# Nanobody mutations at a site on the Spo0A C-terminal domain

A binder at this site must cover aromatic and aliphatic side chains while accommodating the acidic and basic groups that lie among them. The site spans helices and loops of a Ruminococcus protein containing the C-terminal domain of sporulation initiation factor Spo0A, and the binder is a 113-residue nanobody. All structures and binding outcomes described here are computed predictions, not measurements.

Target sequence: MKKVTEAEVYKLLVRIGVSAGYTGIDYIIRAVFAINAGKVDNLGEVYDIIAKEDNIKSGAVERNIRTAINRAYEHRPRIFSELFSIDSKPTNKLFIYAVVNYFRYGKVGKA

Starting nanobody: DVQLQASGGGSVQAGGSLRLSCVASQNISDFYTMGWYRQVPGSQRERVALIFFDNIDYAGSVEGRFTISRDNAKNSIYLQMNNLKPEDSAVYYCRARSRTSYWGQGTQVTVSS

Numbering runs sequentially along each chain, without an antibody scheme. Initially, the binder's CDR1 and CDR2 loops meet a patch around target Tyr10, Tyr22, Ile25 and Ile29, while its CDR3 arginines pair with target Glu6, Glu53 and Asp54. Each mutant is built from, and compared with, the best design so far, called the current lead.

Mutant 1. The mutations T33L and D57N are predicted to stabilize binding. In CDR1, Leu33 rests against target Tyr22 as threonine did, offering more nonpolar surface. In CDR2, Asn57 grazes the same ring, where aspartate had no lasting contact. Binder Arg95 also gains a salt bridge to target Glu53. Neither mutation can be credited alone, and both enter the current lead.

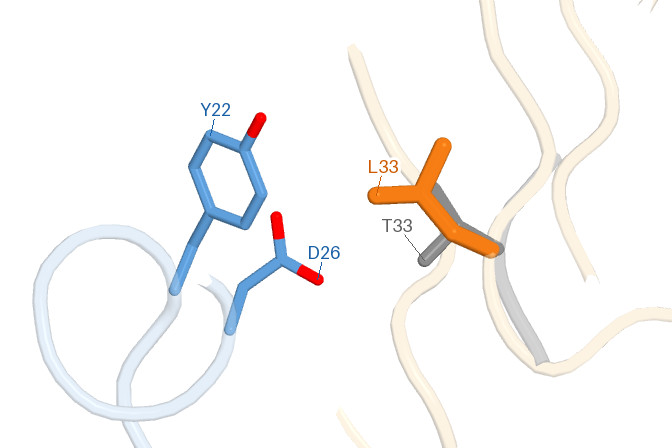
T33L beside target Tyr22 and Asp26, with the old side chain gray, the new one orange and target residues blue. Dashes in these pictures mark polar contacts in a single prediction; some don't hold up in repeat predictions, and the text doesn't count them.

Mutant 2. Should the binder carry F52W, R97D and S98H, its predicted affinity falls sharply. In the current lead, Phe52 lies against target Tyr10, Tyr22, Ile25 and Asp26, Arg97 pairs with target Glu53, and Ser98 brushes target Glu6. The mutant cannot be placed reliably, so crowding by tryptophan and repulsion between acids remain conjectures.

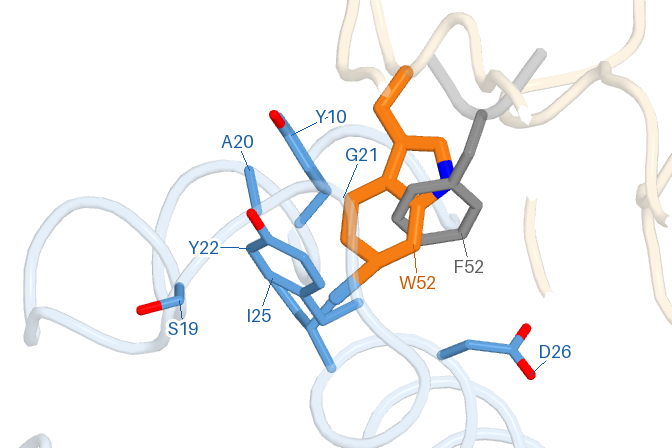
F52W among target Tyr10, Tyr22, Ile25 and Asp26.

Mutant 3. The T100H, S101Y mutant is predicted to associate less readily than the current lead. In CDR3, His100 loses threonine's faint contact with target Glu53, and Tyr101 touches that glutamate without serine's hydrogen bonds. Binder Arg95 loses its salt bridge to it too, perhaps because bulky rings disturb the loop's approach.

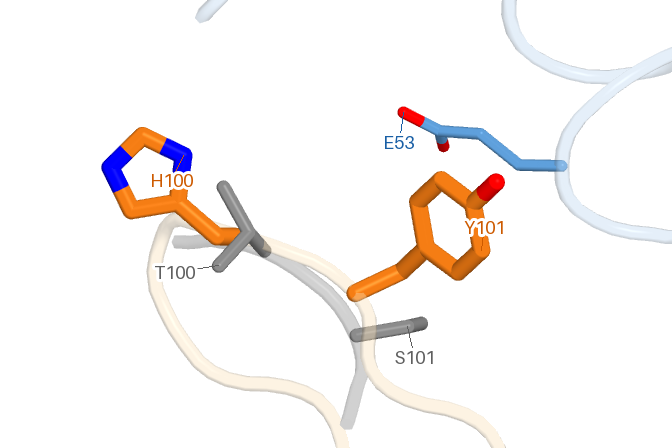
S101Y and T100H with target Glu53.

Mutant 4. After L50V and F53H, predicted affinity is far lower. The original CDR2 residues provide packing, Leu50 against target Tyr22 and Phe53 against target Glu6, Ala7, Tyr10 and Ile29. No dependable complex emerges, though a shorter valine and a more polar histidine might cover this surface poorly.

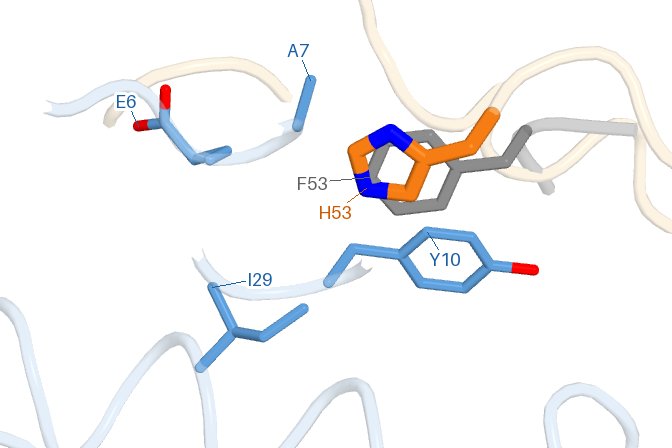
F53H with target Glu6, Ala7, Tyr10 and Ile29.

Mutant 5. The F52R, F53W mutant shows greatly reduced binding in the prediction. Both binder phenylalanines that meet target Tyr10 are replaced, and the binding geometry becomes uncertain. A charge and a larger ring may fit badly on this mostly nonpolar patch.

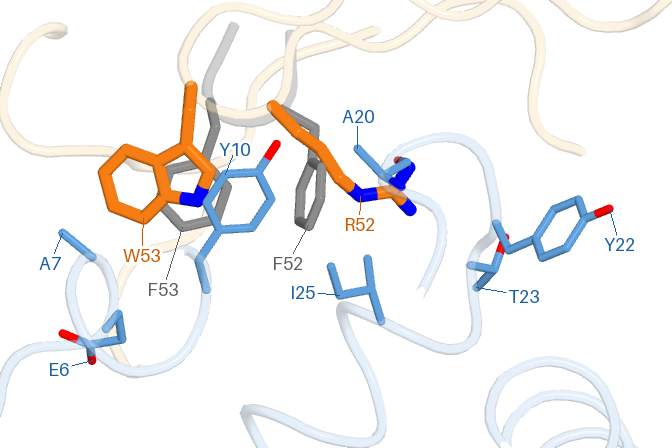
F52R and F53W with target Glu6, Ala7, Tyr10, Tyr22 and Ile25.

Mutant 6. Following N55L and S101H, the target is expected to be bound less well than by the current lead. Leu55 cannot make asparagine's hydrogen bond to target Tyr10, and His101 lacks serine's bonds to target Glu53. Binder Arg47 and Asn57 gain contacts with target Tyr22, but the bridge from binder Arg95 to target Glu53 again disappears with a ring at position 101.

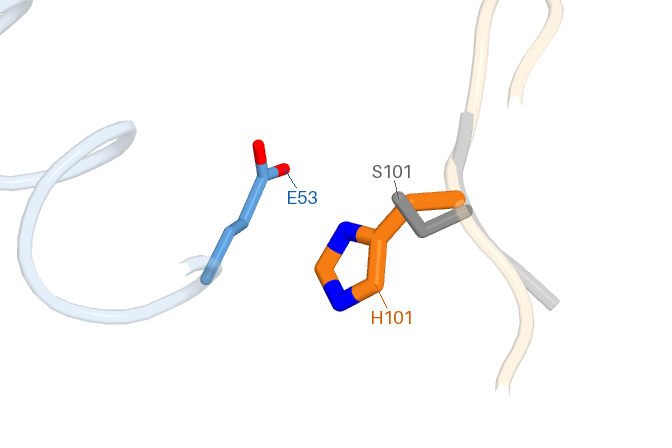
S101H with target Glu53.

Mutant 7. The mutations N55K and S101G are computed to be stabilizing for binding. Lys55 trades the hydrogen bond with target Tyr10 for packing against target Ala20. Gly101 only skims target Glu53, whose backbone now accepts a hydrogen bond from binder framework residue Trp103. Serine's bonds thus appear dispensable, and glycine may give the loop room to settle. Both mutations are carried forward.

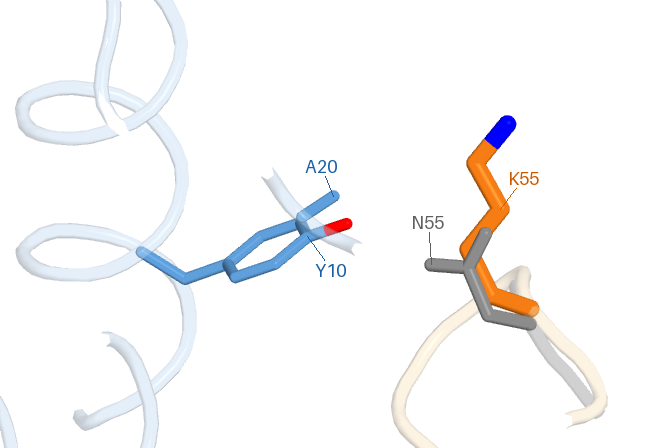
N55K with target Tyr10 and Ala20.

Mutant 8. Should the binder carry D54H, N57D and R97K, its expected affinity drops steeply. Beforehand, binder Asp54 hydrogen-bonds to target Tyr10, Asn57 grazes target Gly21, and Arg97 lies along target Arg30 while pairing with Glu53. Lysine keeps the charge but lacks arginine's flat guanidinium group. That may matter, although no trustworthy complex is available to show it.

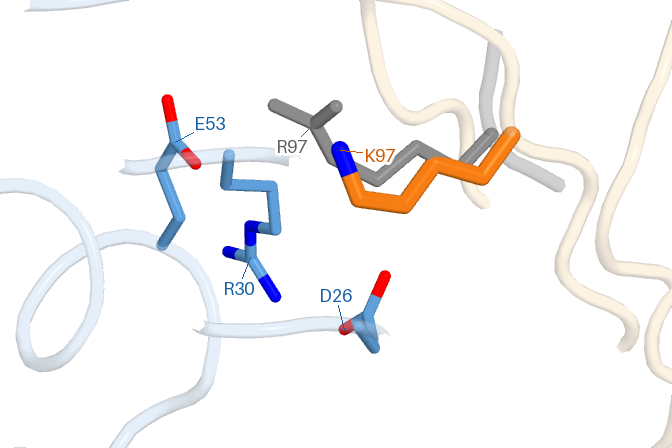
R97K with target Asp26, Arg30 and Glu53.

Mutant 9. The L33K, F53Q, R99Y mutant is modelled to associate far less readily than the current lead. It docks differently, with Lys33 forming a salt bridge to target Asp26, which leucine hardly reached. Gln53 keeps only target Tyr10 among phenylalanine's partners. Tyr99 loses arginine's salt bridge to target Glu6, along with its hold on the target's Phe33 and Val4 backbone.

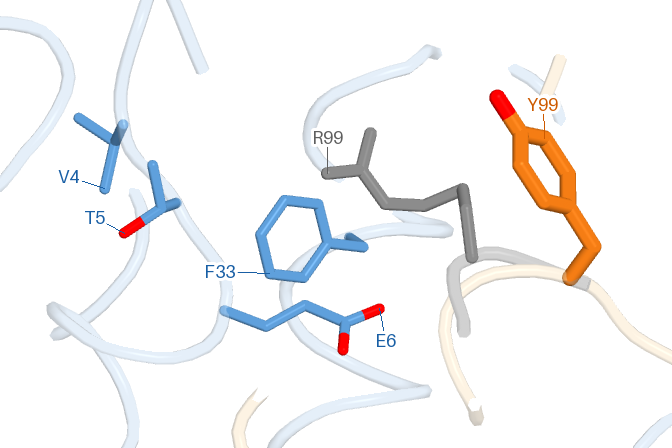
R99Y with target Val4, Thr5, Glu6 and Phe33.

Mutant 10. After R95N and R99W, computed affinity is much lower. Neutral replacements cannot reproduce the salt bridges from Arg95 to target Glu53 and Asp54, or from Arg99 to target Glu6. Lost charge pairing is a plausible cause, but the mutant's placement is unresolved.

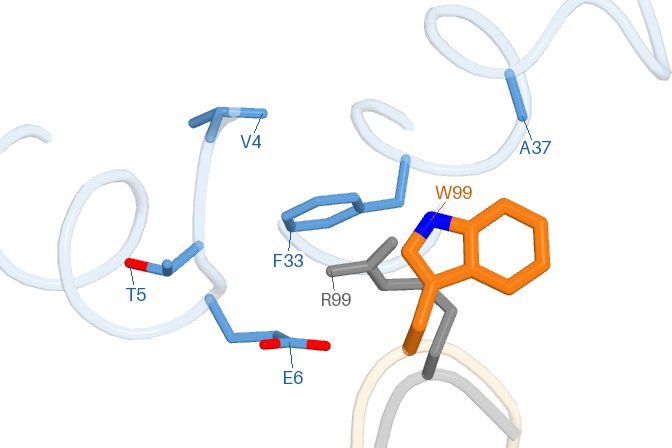
R99W with target Val4, Glu6, Phe33 and Ala37.

Mutant 11. The F53Y, R95I mutant shows much weaker predicted binding. Tyr53 hydrogen-bonds to the backbone of target Ala7 but gives up packing on target Glu6 and Ile29. Ile95 loses arginine's acidic partners. New contacts from binder Leu33 to target Asp26, and from binder Arg97 to target Asp26 and Asp54, apparently do not compensate.

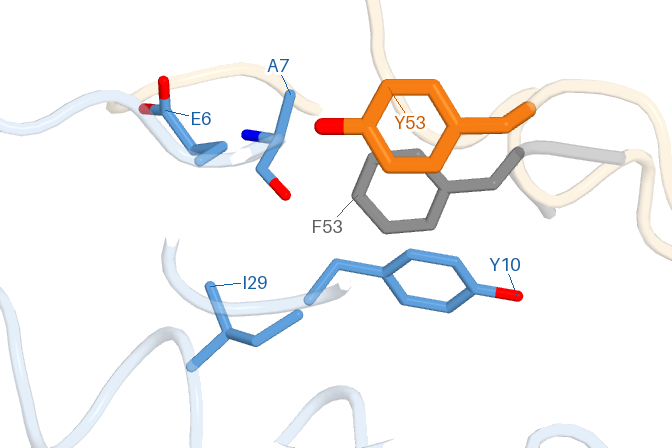
F53Y with target Glu6, Ala7, Tyr10 and Ile29.

Mutant 12. Following Y32H, F52H and G101S, the target is predicted to be bound far less well. His32 lacks tyrosine's hydrogen bond to target Asp26, His52 leaves target Tyr10 and Ile25, and the restored Ser101 makes no lasting contact. Binder Phe53 also loses target Ile29, while Arg95 and Arg97 lose their bridges to target Glu53, suggesting a widespread disturbance despite new contacts at binder Leu33 and Asn57.

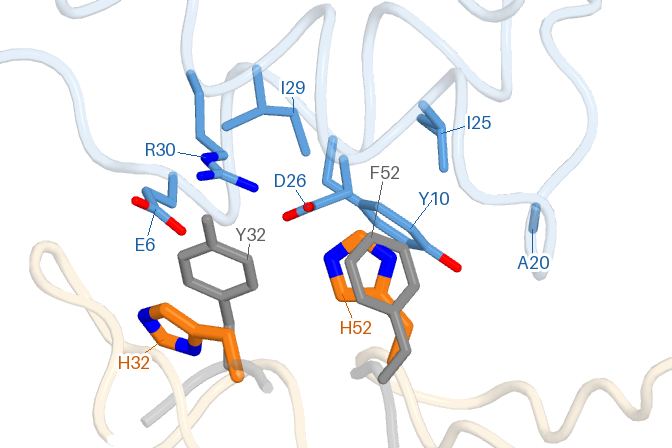
F52H and Y32H with target Glu6, Tyr10, Ile25 and Asp26.

Mutant 13. The mutations D54L, R95A and R97M are predicted to destabilize binding severely. Nonpolar side chains replace the groups that bond to target Tyr10, Glu53 and Asp54. No convincing complex results, possibly because these polar partners go unmatched.

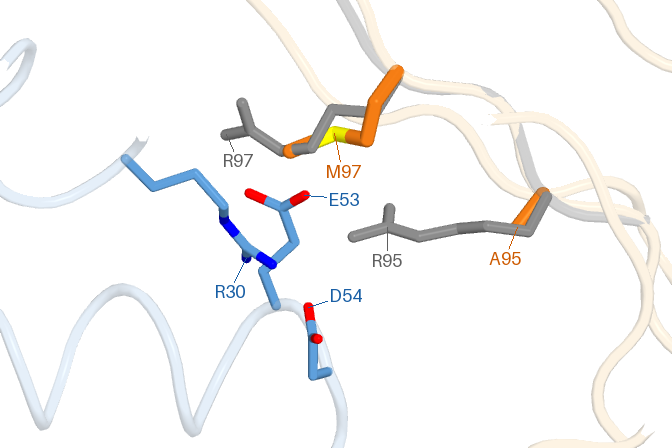
R97M and R95A, laid onto the earlier design's pose, with target Arg30, Glu53 and Asp54.

Mutant 14. Should the binder carry F53R and R97D, its modelled affinity falls a long way. Its position is uncertain, but the earlier geometry would put Arg53 near nonpolar target Ala7 and Ile29, and Asp97 near acidic target Glu53. Any attraction between Asp97 and target Arg30 seems insufficient.

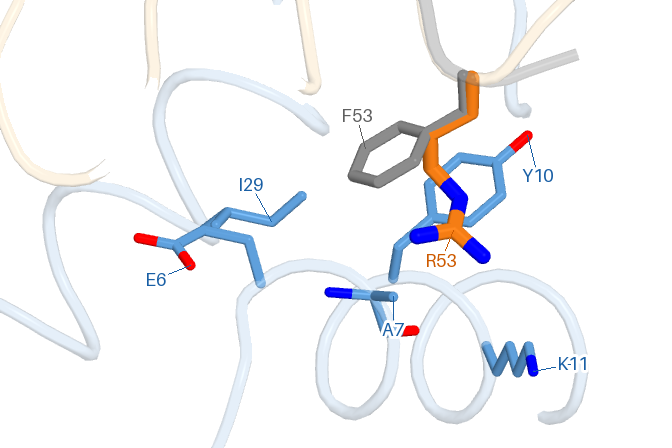
F53R, laid onto the earlier design's pose, with target Glu6, Ala7, Tyr10, Lys11 and Ile29.

Mutant 15. The F53L, S98G mutant is expected to associate much less readily than the current lead. Leu53 retains target Ala7 and Tyr10 but loses Glu6 and Ile29, while Gly98 brushes target Glu6 as serine did. Binder Tyr32 takes up target Ile29, among other new contacts, without rescuing the design. Hydrophobicity at position 53 may be inadequate without the ring's reach.

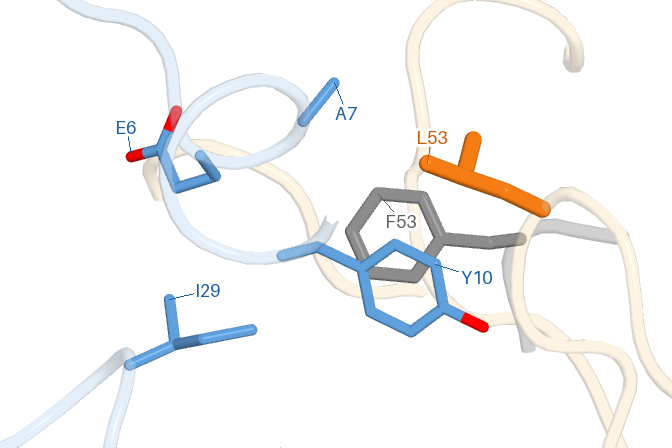
F53L with target Glu6, Ala7, Tyr10 and Ile29.

Mutant 16. After D54W and R97L, expected affinity is far lower. The mutations remove the carboxylate that bonds to target Tyr10 and the charge that pairs with target Glu53. Without a reliable structure, either loss or tryptophan's bulk could be responsible.

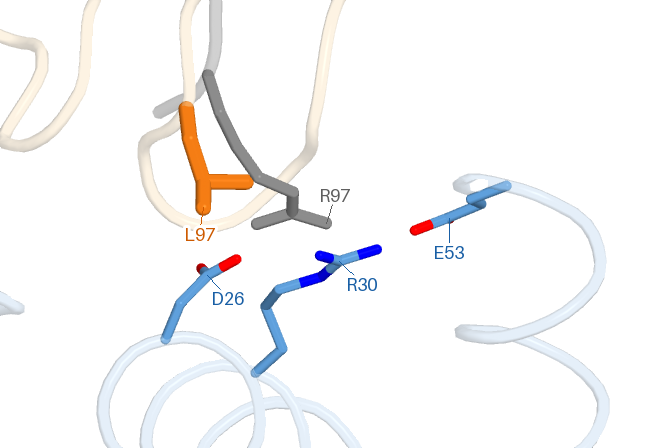
R97L with target Asp26, Arg30 and Glu53.

Mutant 17. The D30N, M34L, I56L mutant shows improved predicted binding. None of these CDR1 and CDR2 positions steadily touches the target before or after, so their own contacts do not explain the gain. Binder Arg47, Leu50 and Phe52 now press against target Tyr22 while Lys55 leaves target Ala20, which suggests an indirect adjustment of the loops. All three mutations are kept.

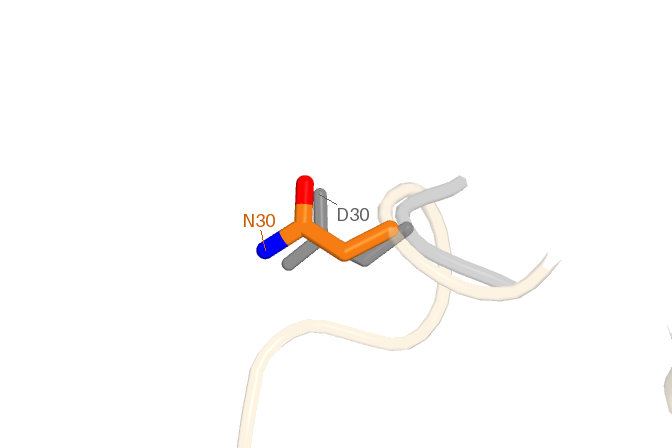
D30N, with no target residue close enough to be drawn.

Mutant 18. Following L33K and F52N, the target is computed to be bound much less well than by the current lead. Leu33 and Phe52 both cover target Tyr22, and Phe52 extends to target Tyr10, Ile25 and Asp26. Charged and polar replacements probably suit this surface poorly, although no secure arrangement is obtained.

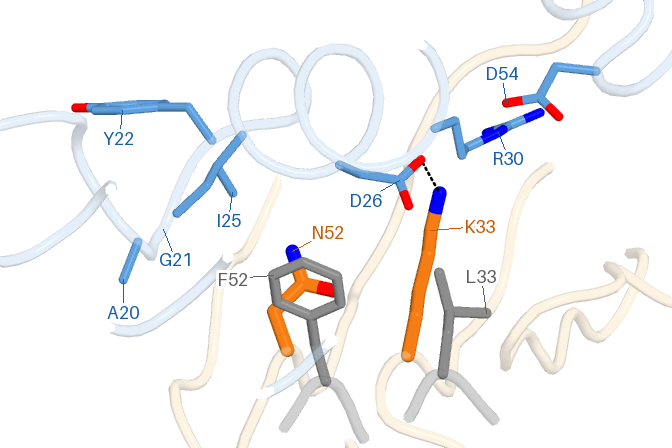
F52N and L33K with target Tyr22, Ile25, Asp26 and Arg30.

The best design overall is mutant 17, which carries D30N, T33L, M34L, N55K, I56L, D57N and S101G. It is predicted to bind far better than the starting nanobody, and its interface is modelled with confidence.

Final sequence: DVQLQASGGGSVQAGGSLRLSCVASQNISNFYLLGWYRQVPGSQRERVALIFFDKLNYAGSVEGRFTISRDNAKNSIYLQMNNLKPEDSAVYYCRARSRTGYWGQGTQVTVSS

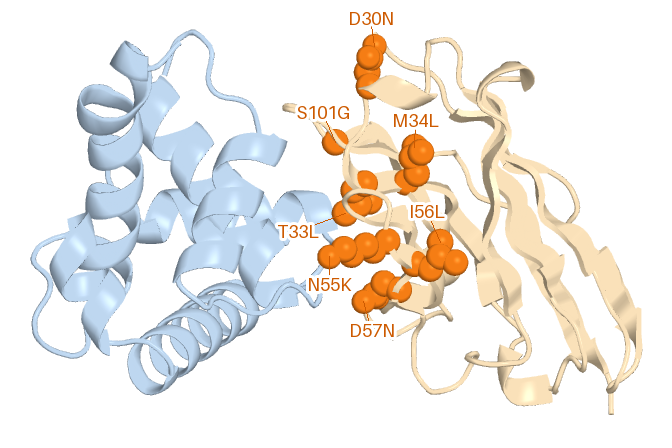
The final complex, with the target pale blue, the binder pale orange and side chains that differ from the start as orange spheres.

The predictions favor a binder that combines aromatic packing from CDR2 with charge pairing from CDR3. Every mutant contains several mutations, so preferences at single positions are inferences. Phenylalanine is favored at binder positions 52 and 53, covering target Ala7, Tyr10, Tyr22, Ile25 and Ile29. Arginine is favored at 95 and 97, facing the target's Glu53 and Asp54 region despite its nearby Arg30, and at 99, facing target Glu6 and Phe33.

Around this core, binder Tyr32 supplies a hydrogen bond to target Asp26, while binder Leu33, Arg47 and Leu50 enclose target Tyr22 and framework Tyr37 hydrogen-bonds to it. A small residue is preferred at binder position 101. The predictions disfavor rings there, lysine at 33, and every tested replacement of the two phenylalanines or three arginines, even conservative ones. Replacing binder Asp54 also fares poorly, though only tested alongside the loss of Arg97. Predicted gains come from keeping the core intact and adjusting the residues around it.